# A helical minibinder against a Methanohalophilus exosome subunit

The starting design is a 94-residue minibinder that lays its third and fourth helices, and the loop between them, against an exosome subunit from Methanohalophilus. It covers the target's N-terminal strand and neighbouring loops.

Target sequence: MIHYITLRVTAHATEDRDRVVSSLKFLLPDIIRNSSDIDNQINTLVVDGHYGNPMVLYSLDLKRKAETSAFMDRLVSELSKSQREELVRQLDERLDDQLMLHLRFSKQEAYSGKLVTESSSDAIAVKIKIATYPKDRNKALEMLEDFFERV

Starting binder: GDEELVKKAEEILKGMSKELRKEMINAFREFQREVRDIKEKNGGKLNEEDKKEIYRKAEEFDEILQNQAGAYLDAESMEKMYELVEEKLDEILQ

Folding the sequences together gives this model.
């Protein structure tokens, strides 16, 4: 099962903050994105960047079953079959020893309405905590394969 | 035993209203009772079907926690509640 999902993205000093928040919101299923309190749920932290240029860190935690289930369903529906196949091939390296799955998505493509995986660190970072009873890495990998191989 | 885990759960759940906290504590007590009853049924000897049922009860409680507390607790507090479930499972399955 999914215990929780964290989403994080950075707006650099030269970026439009509203566009970066919109890119984060694109990853969210309608039940979350259209919530009347979504802007209150998104945590905002202003930090000093390299050379003193301010940056903004936006973060959101999905802790409810309805939210985590809808997020996983959205991932499967928005990713192409070839993207899902590539993620399945990469699951072993993306799932850490705490059973956290690490995914990254393009900020620019998300703003444009496409979900595209991203290799650079300047991305929308998604962490998905997997729970199995008993705790078993292979069972977690099988569960994730089943999620991404759905038609 | 079970009362020690309930005291820990009460502390973690302080961010919820009194009524909601009481409901969550009752659900946690029910979970603990259910897994103990499975173990007692077999005199402390658990077959694979019994273990699967115990694991299912843990998943059912985790879902109740997510549905009833997930809007009120931060991620750290949710994690601490999940750790209490695992602590109970370690107790029962050992």
């Amino acid at each position: 099962m999914i215990h929780y999902i964290t989403l994080r993205v950075t707006a650099h000093a030269t970026e439009d903050r509203d566009r970066v928040v919109s890119s984060l919101k694109f990853l969210l299923p309608d039940i979350i994105r259209n919530s009347s309190d979504i802007d209150n749920q998104i945590n905002t932290l202003v930090v000093d960047g390299h050379y003193g240029n301010p940056m903004v860190l936006y973060s959101l935690d999905l802790k409810r079953k309805a939210e985590t289930s809808a997020f996983m369903d959205r991932l499967v529906s928005e990713l192409s079959k070839s993207q899902r196949e590539e993620l399945v091939r990469q699951l072993d390296e993306r799932l850490d020893d705490q059973l956290m799955l690490h995914l990254r998505f393009s900020k620019q493509e998300a703003y444009s309405g496409k979900l595209v995986t991203e290799s650079s660190s300047d991305a929308i970072a998604v962490k998905i905590k997997i729970a199995t009873y008993p705790k078993d890495r292979n069972k977690a990998l099988e569960m994730l394969e089943d999620f991404f191989e759905r038609v | 035993g079970d009362e020690e885990l309930v005291k820990k759960a009460e502390e973690i759940l302080k961010g919820m209203s009194k009524e909601l906290r009481k409901e969550m504590i009752n659900a946690f007590r029910e979970f603990q009772r259910e897994v103990r009853d499975i173990k007692e049924k077999n005199g402390g000897k658990l077959n694979e079907e019994d273990k699967k049922e115990i694991y299912r009860k843990a998943e059912e409680f985790d879902e109740i926690l997510q549905n009833q507390a997930g809007a009120y607790l931060d991620a750290e507090s949710m994690e601490k509640m999940y750790e209490l479930v695992e602590e109970k499972l370690d107790e029962i399955l050992q």

All structures and changes in binding described here come from computation, not measurement. Each variant is made from, and compared with, the best design so far, called the incumbent. Replacements are always in the binder.

## The two helices and their connecting loop

Y55→K replaces a helix 3 tyrosine that rests on target Y133 and P134. The modelled interaction gets weaker. Lysine still reaches Y133 but leaves P134, suggesting that a broad ring covers this target loop better than a flexible chain.

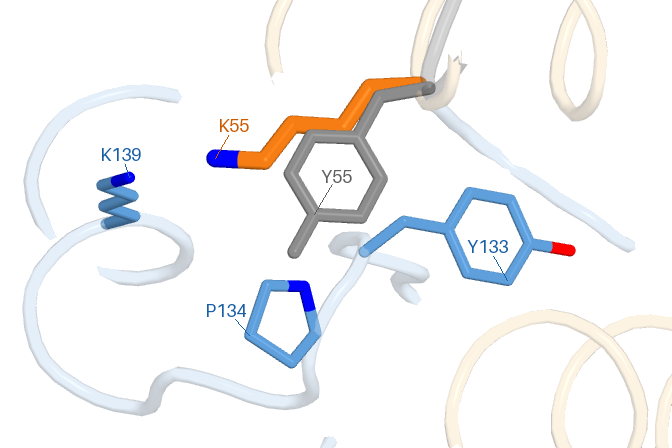
Y55→K beside target Y133, P134 and K139, with the old side chain gray, the new one orange and target residues blue. Throughout, dashed lines are the polar contacts of just the one model drawn; only those that persist from model to model count as bonds in the text.

On helix 4, E79→D shortens the acid that forms a salt bridge with target K129. Predicted affinity falls. Aspartate keeps the bridge and adds packing and a hydrogen bond with target Y4, but binder Y82 loses its hydrogen bond to the backbone of target H3. That loss may outweigh the gains here and elsewhere.

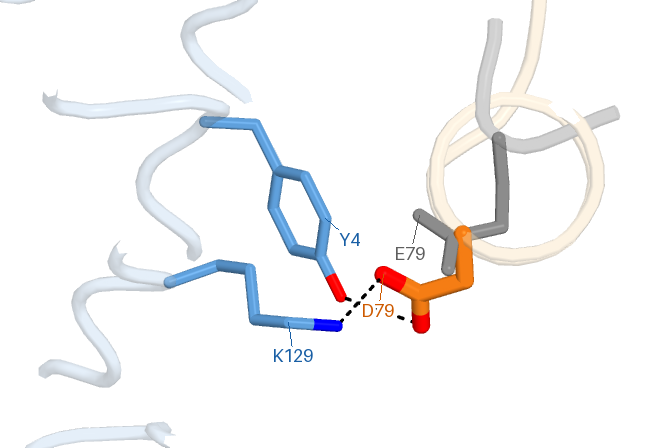
E79→D with target Y4 and K129.

L73→Q/E86→K changes a loop leucine, whose backbone hydrogen-bonds to target K63, and a helix 4 glutamate that grazes target Y133. The variant is predicted to bind far more weakly. It cannot be placed reliably on the target, so contacts offer no explanation, and neither replacement can be singled out.

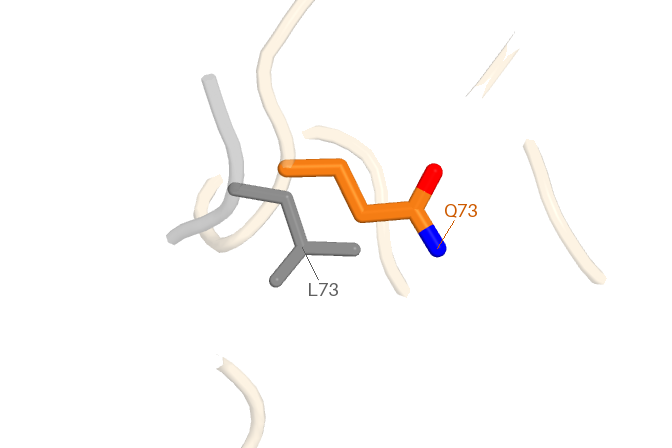
L73→Q, with no target residue near enough to be drawn.

D62→E lengthens a helix 3 acid that lies against target M1 and Y133 and hydrogen-bonds to target H3 and Y133. Predicted affinity is essentially unchanged, and D62 stays. Glutamate preserves those bonds and adds packing on H3, while binder A58 slips off Y133, perhaps an even trade.

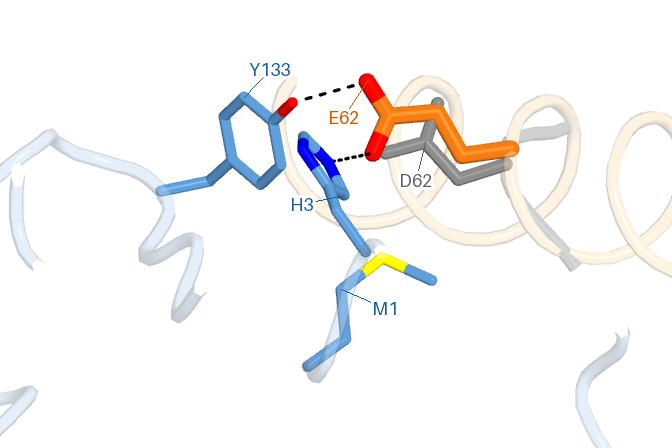
D62→E among target M1, H3 and Y133.

Y55→G removes the side chain covering target Y133 and P134. The design is predicted to bind more weakly. Glycine only brushes Y133. Together with the lysine variant, this suggests that the ring's coverage of the loop matters.

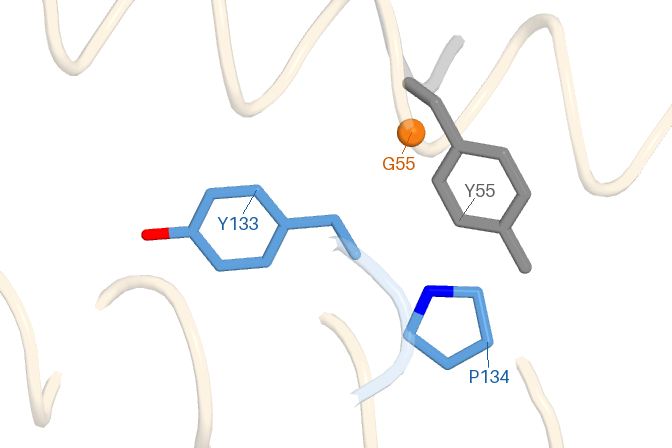
Y55→G beside target Y133 and P134.

## The end of helix 3

N67→D puts a negative charge at a position in marginal contact with target K65. The modelled interaction holds steady, and the starting design remains the incumbent. Aspartate stays peripheral, and a new salt bridge from binder E63 to K65 brings no evident benefit.

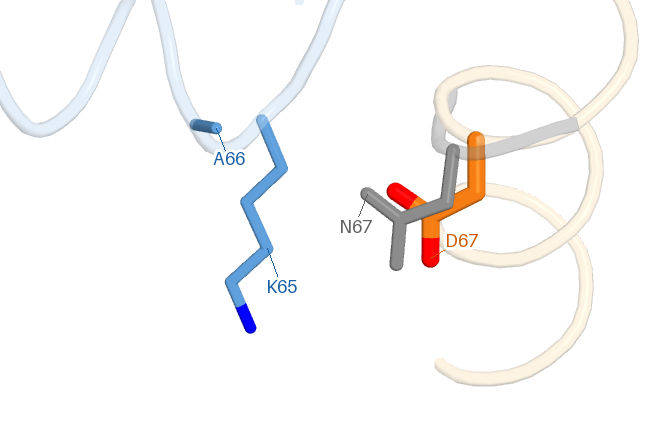
N67→D near target K65 and A66.

Q66→M/A71→K replaces a glutamine that hydrogen-bonds to the backbone of target I2 and leans on target R64, along with an alanine that scarcely reaches R64. Predicted affinity rises, and this variant becomes the incumbent. Methionine gives up the hydrogen bond but lies against target H3, R64 and K65, and binder D62 gains packing on H3. K71 only skims R64. A flexible nonpolar chain plausibly suits the histidine ring and the aliphatic stems of the basic residues, although this pair does not show how the credit divides.

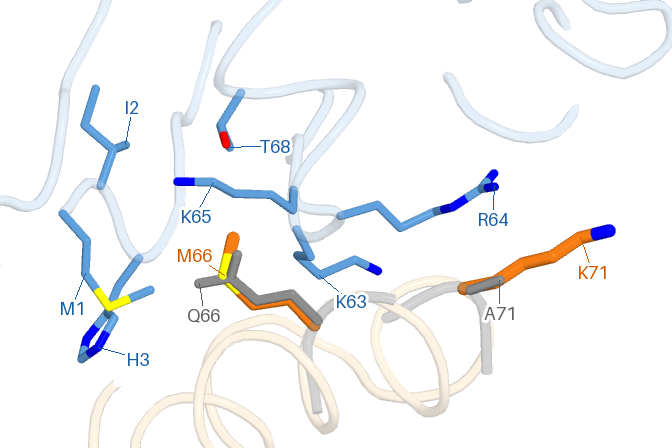
Q66→M/A71→K with target M1, I2, H3, K63, R64, K65 and T68.

M66→A/M78→Y trims the methionine lying on target H3, R64 and K65, and enlarges a helix 4 residue at the fringe of target K63. The modelled interaction gets much weaker. Y78 meets H3 and some packing appears elsewhere, but the alanine merely grazes K63. Hydrogen bonds vanish between the binder's G70 backbone and K63, and between binder Y82 and the H3 backbone. Lost methionine packing is a likely cause, though the added tyrosine may contribute.

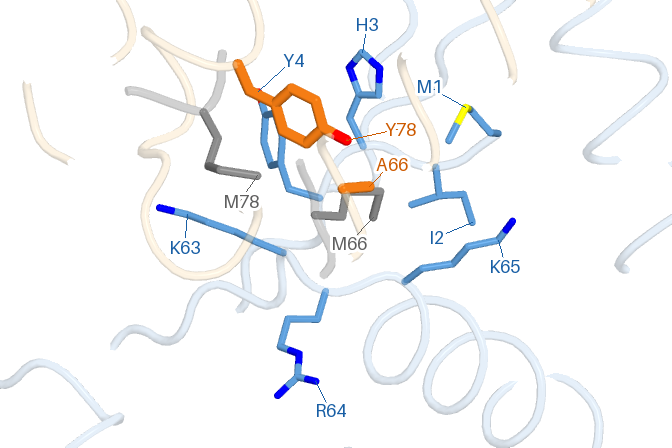
M66→A/M78→Y with target M1 through Y4 and K63 through K65.

M66→I offers the same patch of target H3, R64 and K65 a branched side chain. Predicted affinity falls sharply. Isoleucine touches that patch and target M1 too, yet binder E59 leaves M1, binder D62 stops packing against H3, and the G70 backbone bond is lost. Branching close to the backbone may change how the helix sits, so hydrophobicity alone seems insufficient.

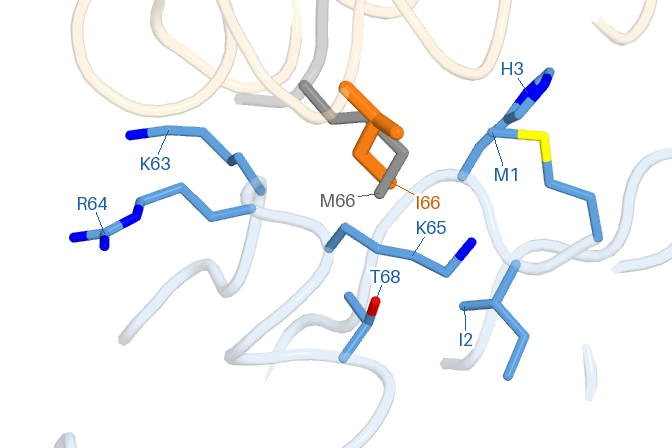
M66→I with target M1, I2, H3, K63, R64, K65 and T68.

D50→Q/K71→A neutralizes a helix 3 aspartate with no lasting target contact and the lysine that skims target R64. This variant is predicted to bind much more weakly. Q50 remains out of contact and A71 is marginal, but binder M66 loses R64, E59 loses target M1, and the G70 bond breaks. The lysine might support the pose indirectly, but its effect cannot be separated from that of position 50.

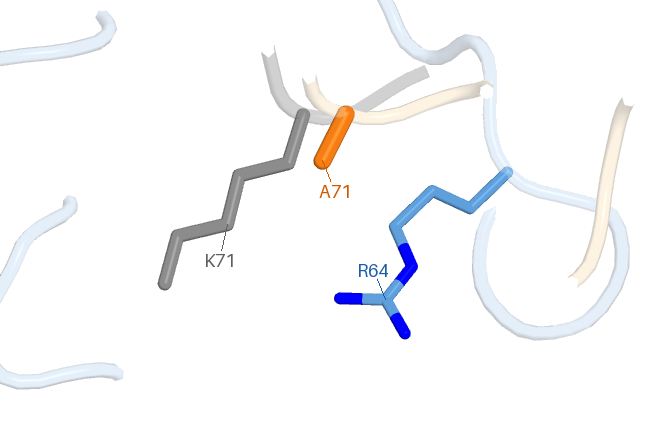
K71→A near target R64.

N67→D returns, now alongside M66 and K71, where the asparagine lightly touches target K65 and A66. Again predicted affinity hardly moves, and the incumbent stands. Aspartate only grazes K65, apparently too loosely for the opposite charges to help.

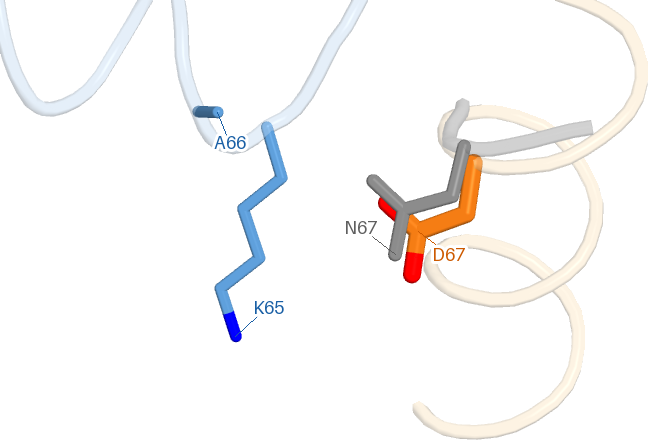
N67→D beside target K65 and A66.

N67→F sets an aromatic ring at that same edge, by target K65 and A66. The modelled interaction weakens. Phenylalanine finds no stable partner, while binder E59 parts from target M1 and binder M66 from target H3. The bulk may disturb neighbouring contacts without supplying its own.

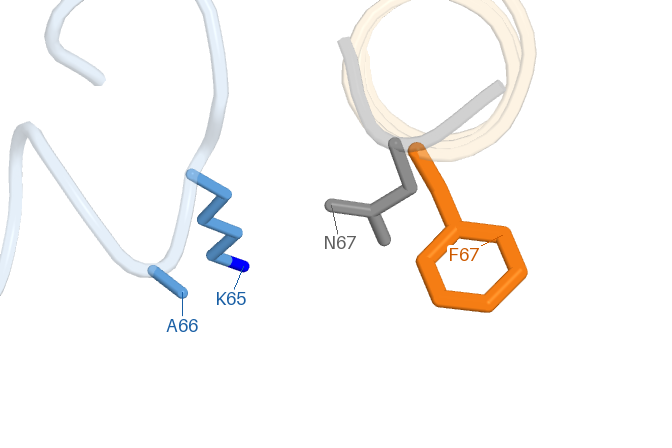
N67→F with target K65 and A66.

## Helix 4 and the target's strands

Y82→N replaces the tyrosine that lies on target H3 and hydrogen-bonds to its backbone. A large fall in predicted affinity follows. Asparagine still touches H3 and now bonds to target Y133, but the backbone bond is gone, and binder D62 loses its own bond and packing with H3. The tyrosine's reach probably helps hold both helices against this strand.

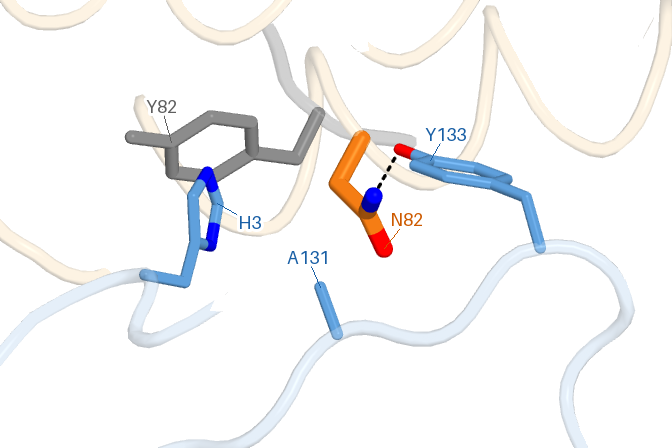
Y82→N among target H3, A131 and Y133.

A58→Y/A75→W enlarges a helix 3 alanine resting on target Y133 and a helix 4 alanine resting on target D61. The pair is predicted to bind far more weakly. No dependable bound arrangement emerges. Crowding is plausible where small side chains already touch the target, but either ring could be responsible.

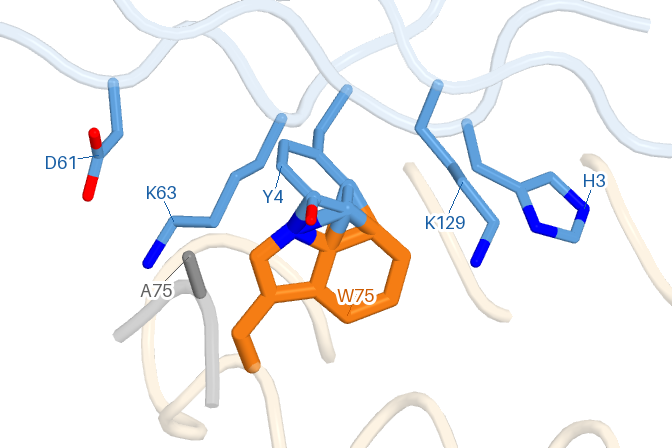
A75→W with target H3, Y4, D61, K63 and K129.

A75→V adds two methyl groups to the alanine against target D61. The variant is predicted to bind more tightly and becomes the incumbent. Valine keeps D61 and also reaches target Y4 and K63, while binder E79 gains packing and a hydrogen bond with Y4. It appears to fill a shallow space that alanine leaves open.

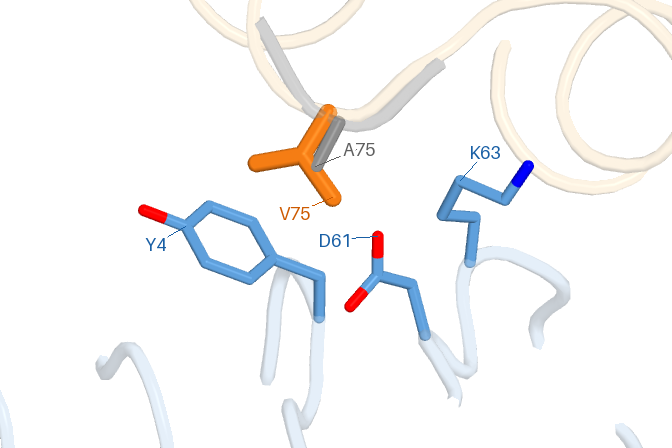
A75→V among target Y4, D61 and K63.

D74→E/V75→G lengthens a loop acid that brushes target K63 and removes the valine seated on target Y4, D61 and K63. The modelled interaction becomes far weaker. Both new residues only graze K63, the G70 bond disappears, and binder D62 and E63 lose packing on target H3 and M1, respectively. Glycine probably empties the space and loosens the start of helix 4, although E74 may share responsibility.

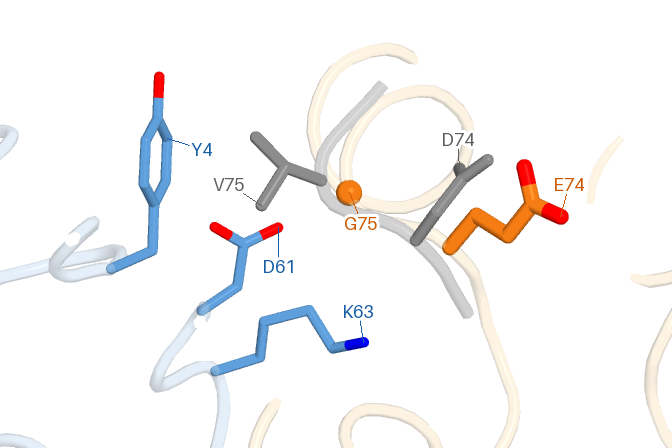
D74→E/V75→G with target Y4, D61 and K63.

## The whole interface

The best design carries Q66→M/A71→K/A75→V. It is predicted to bind far more tightly than the start, with a confidently modelled interface.

Final binder: GDEELVKKAEEILKGMSKELRKEMINAFREFQREVRDIKEKNGGKLNEEDKKEIYRKAEEFDEILMNQAGKYLDVESMEKMYELVEEKLDEILQ

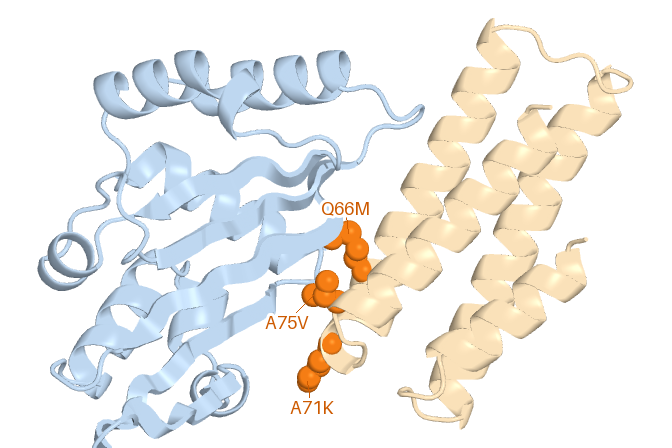
The final complex, with the target pale blue, the binder pale orange and side chains that differ from the start as orange spheres.

The predictions favor a binder that holds target H3 and Y133 with both helices. That means tyrosine at 55 over target Y133 and P134, tyrosine at 82 reaching the H3 backbone, and an acid of either length at 62 linking H3 and Y133. They also favor unbranched methionine at 66 against target H3, R64 and K65, accompanied by lysine at 71, and compact valine at 75 against target Y4, D61 and K63. At 79, facing target K129, glutamate is preferred to aspartate.

They disfavor stripping the rings from 55 or 82, isoleucine at 66, phenylalanine at 67, and large aromatics at 58 and 75 together. New contacts alone are a poor guide: several variants that gain them still fall in predicted affinity while losing the hydrogen bond from binder G70 to target K63 or from binder Y82 to target H3.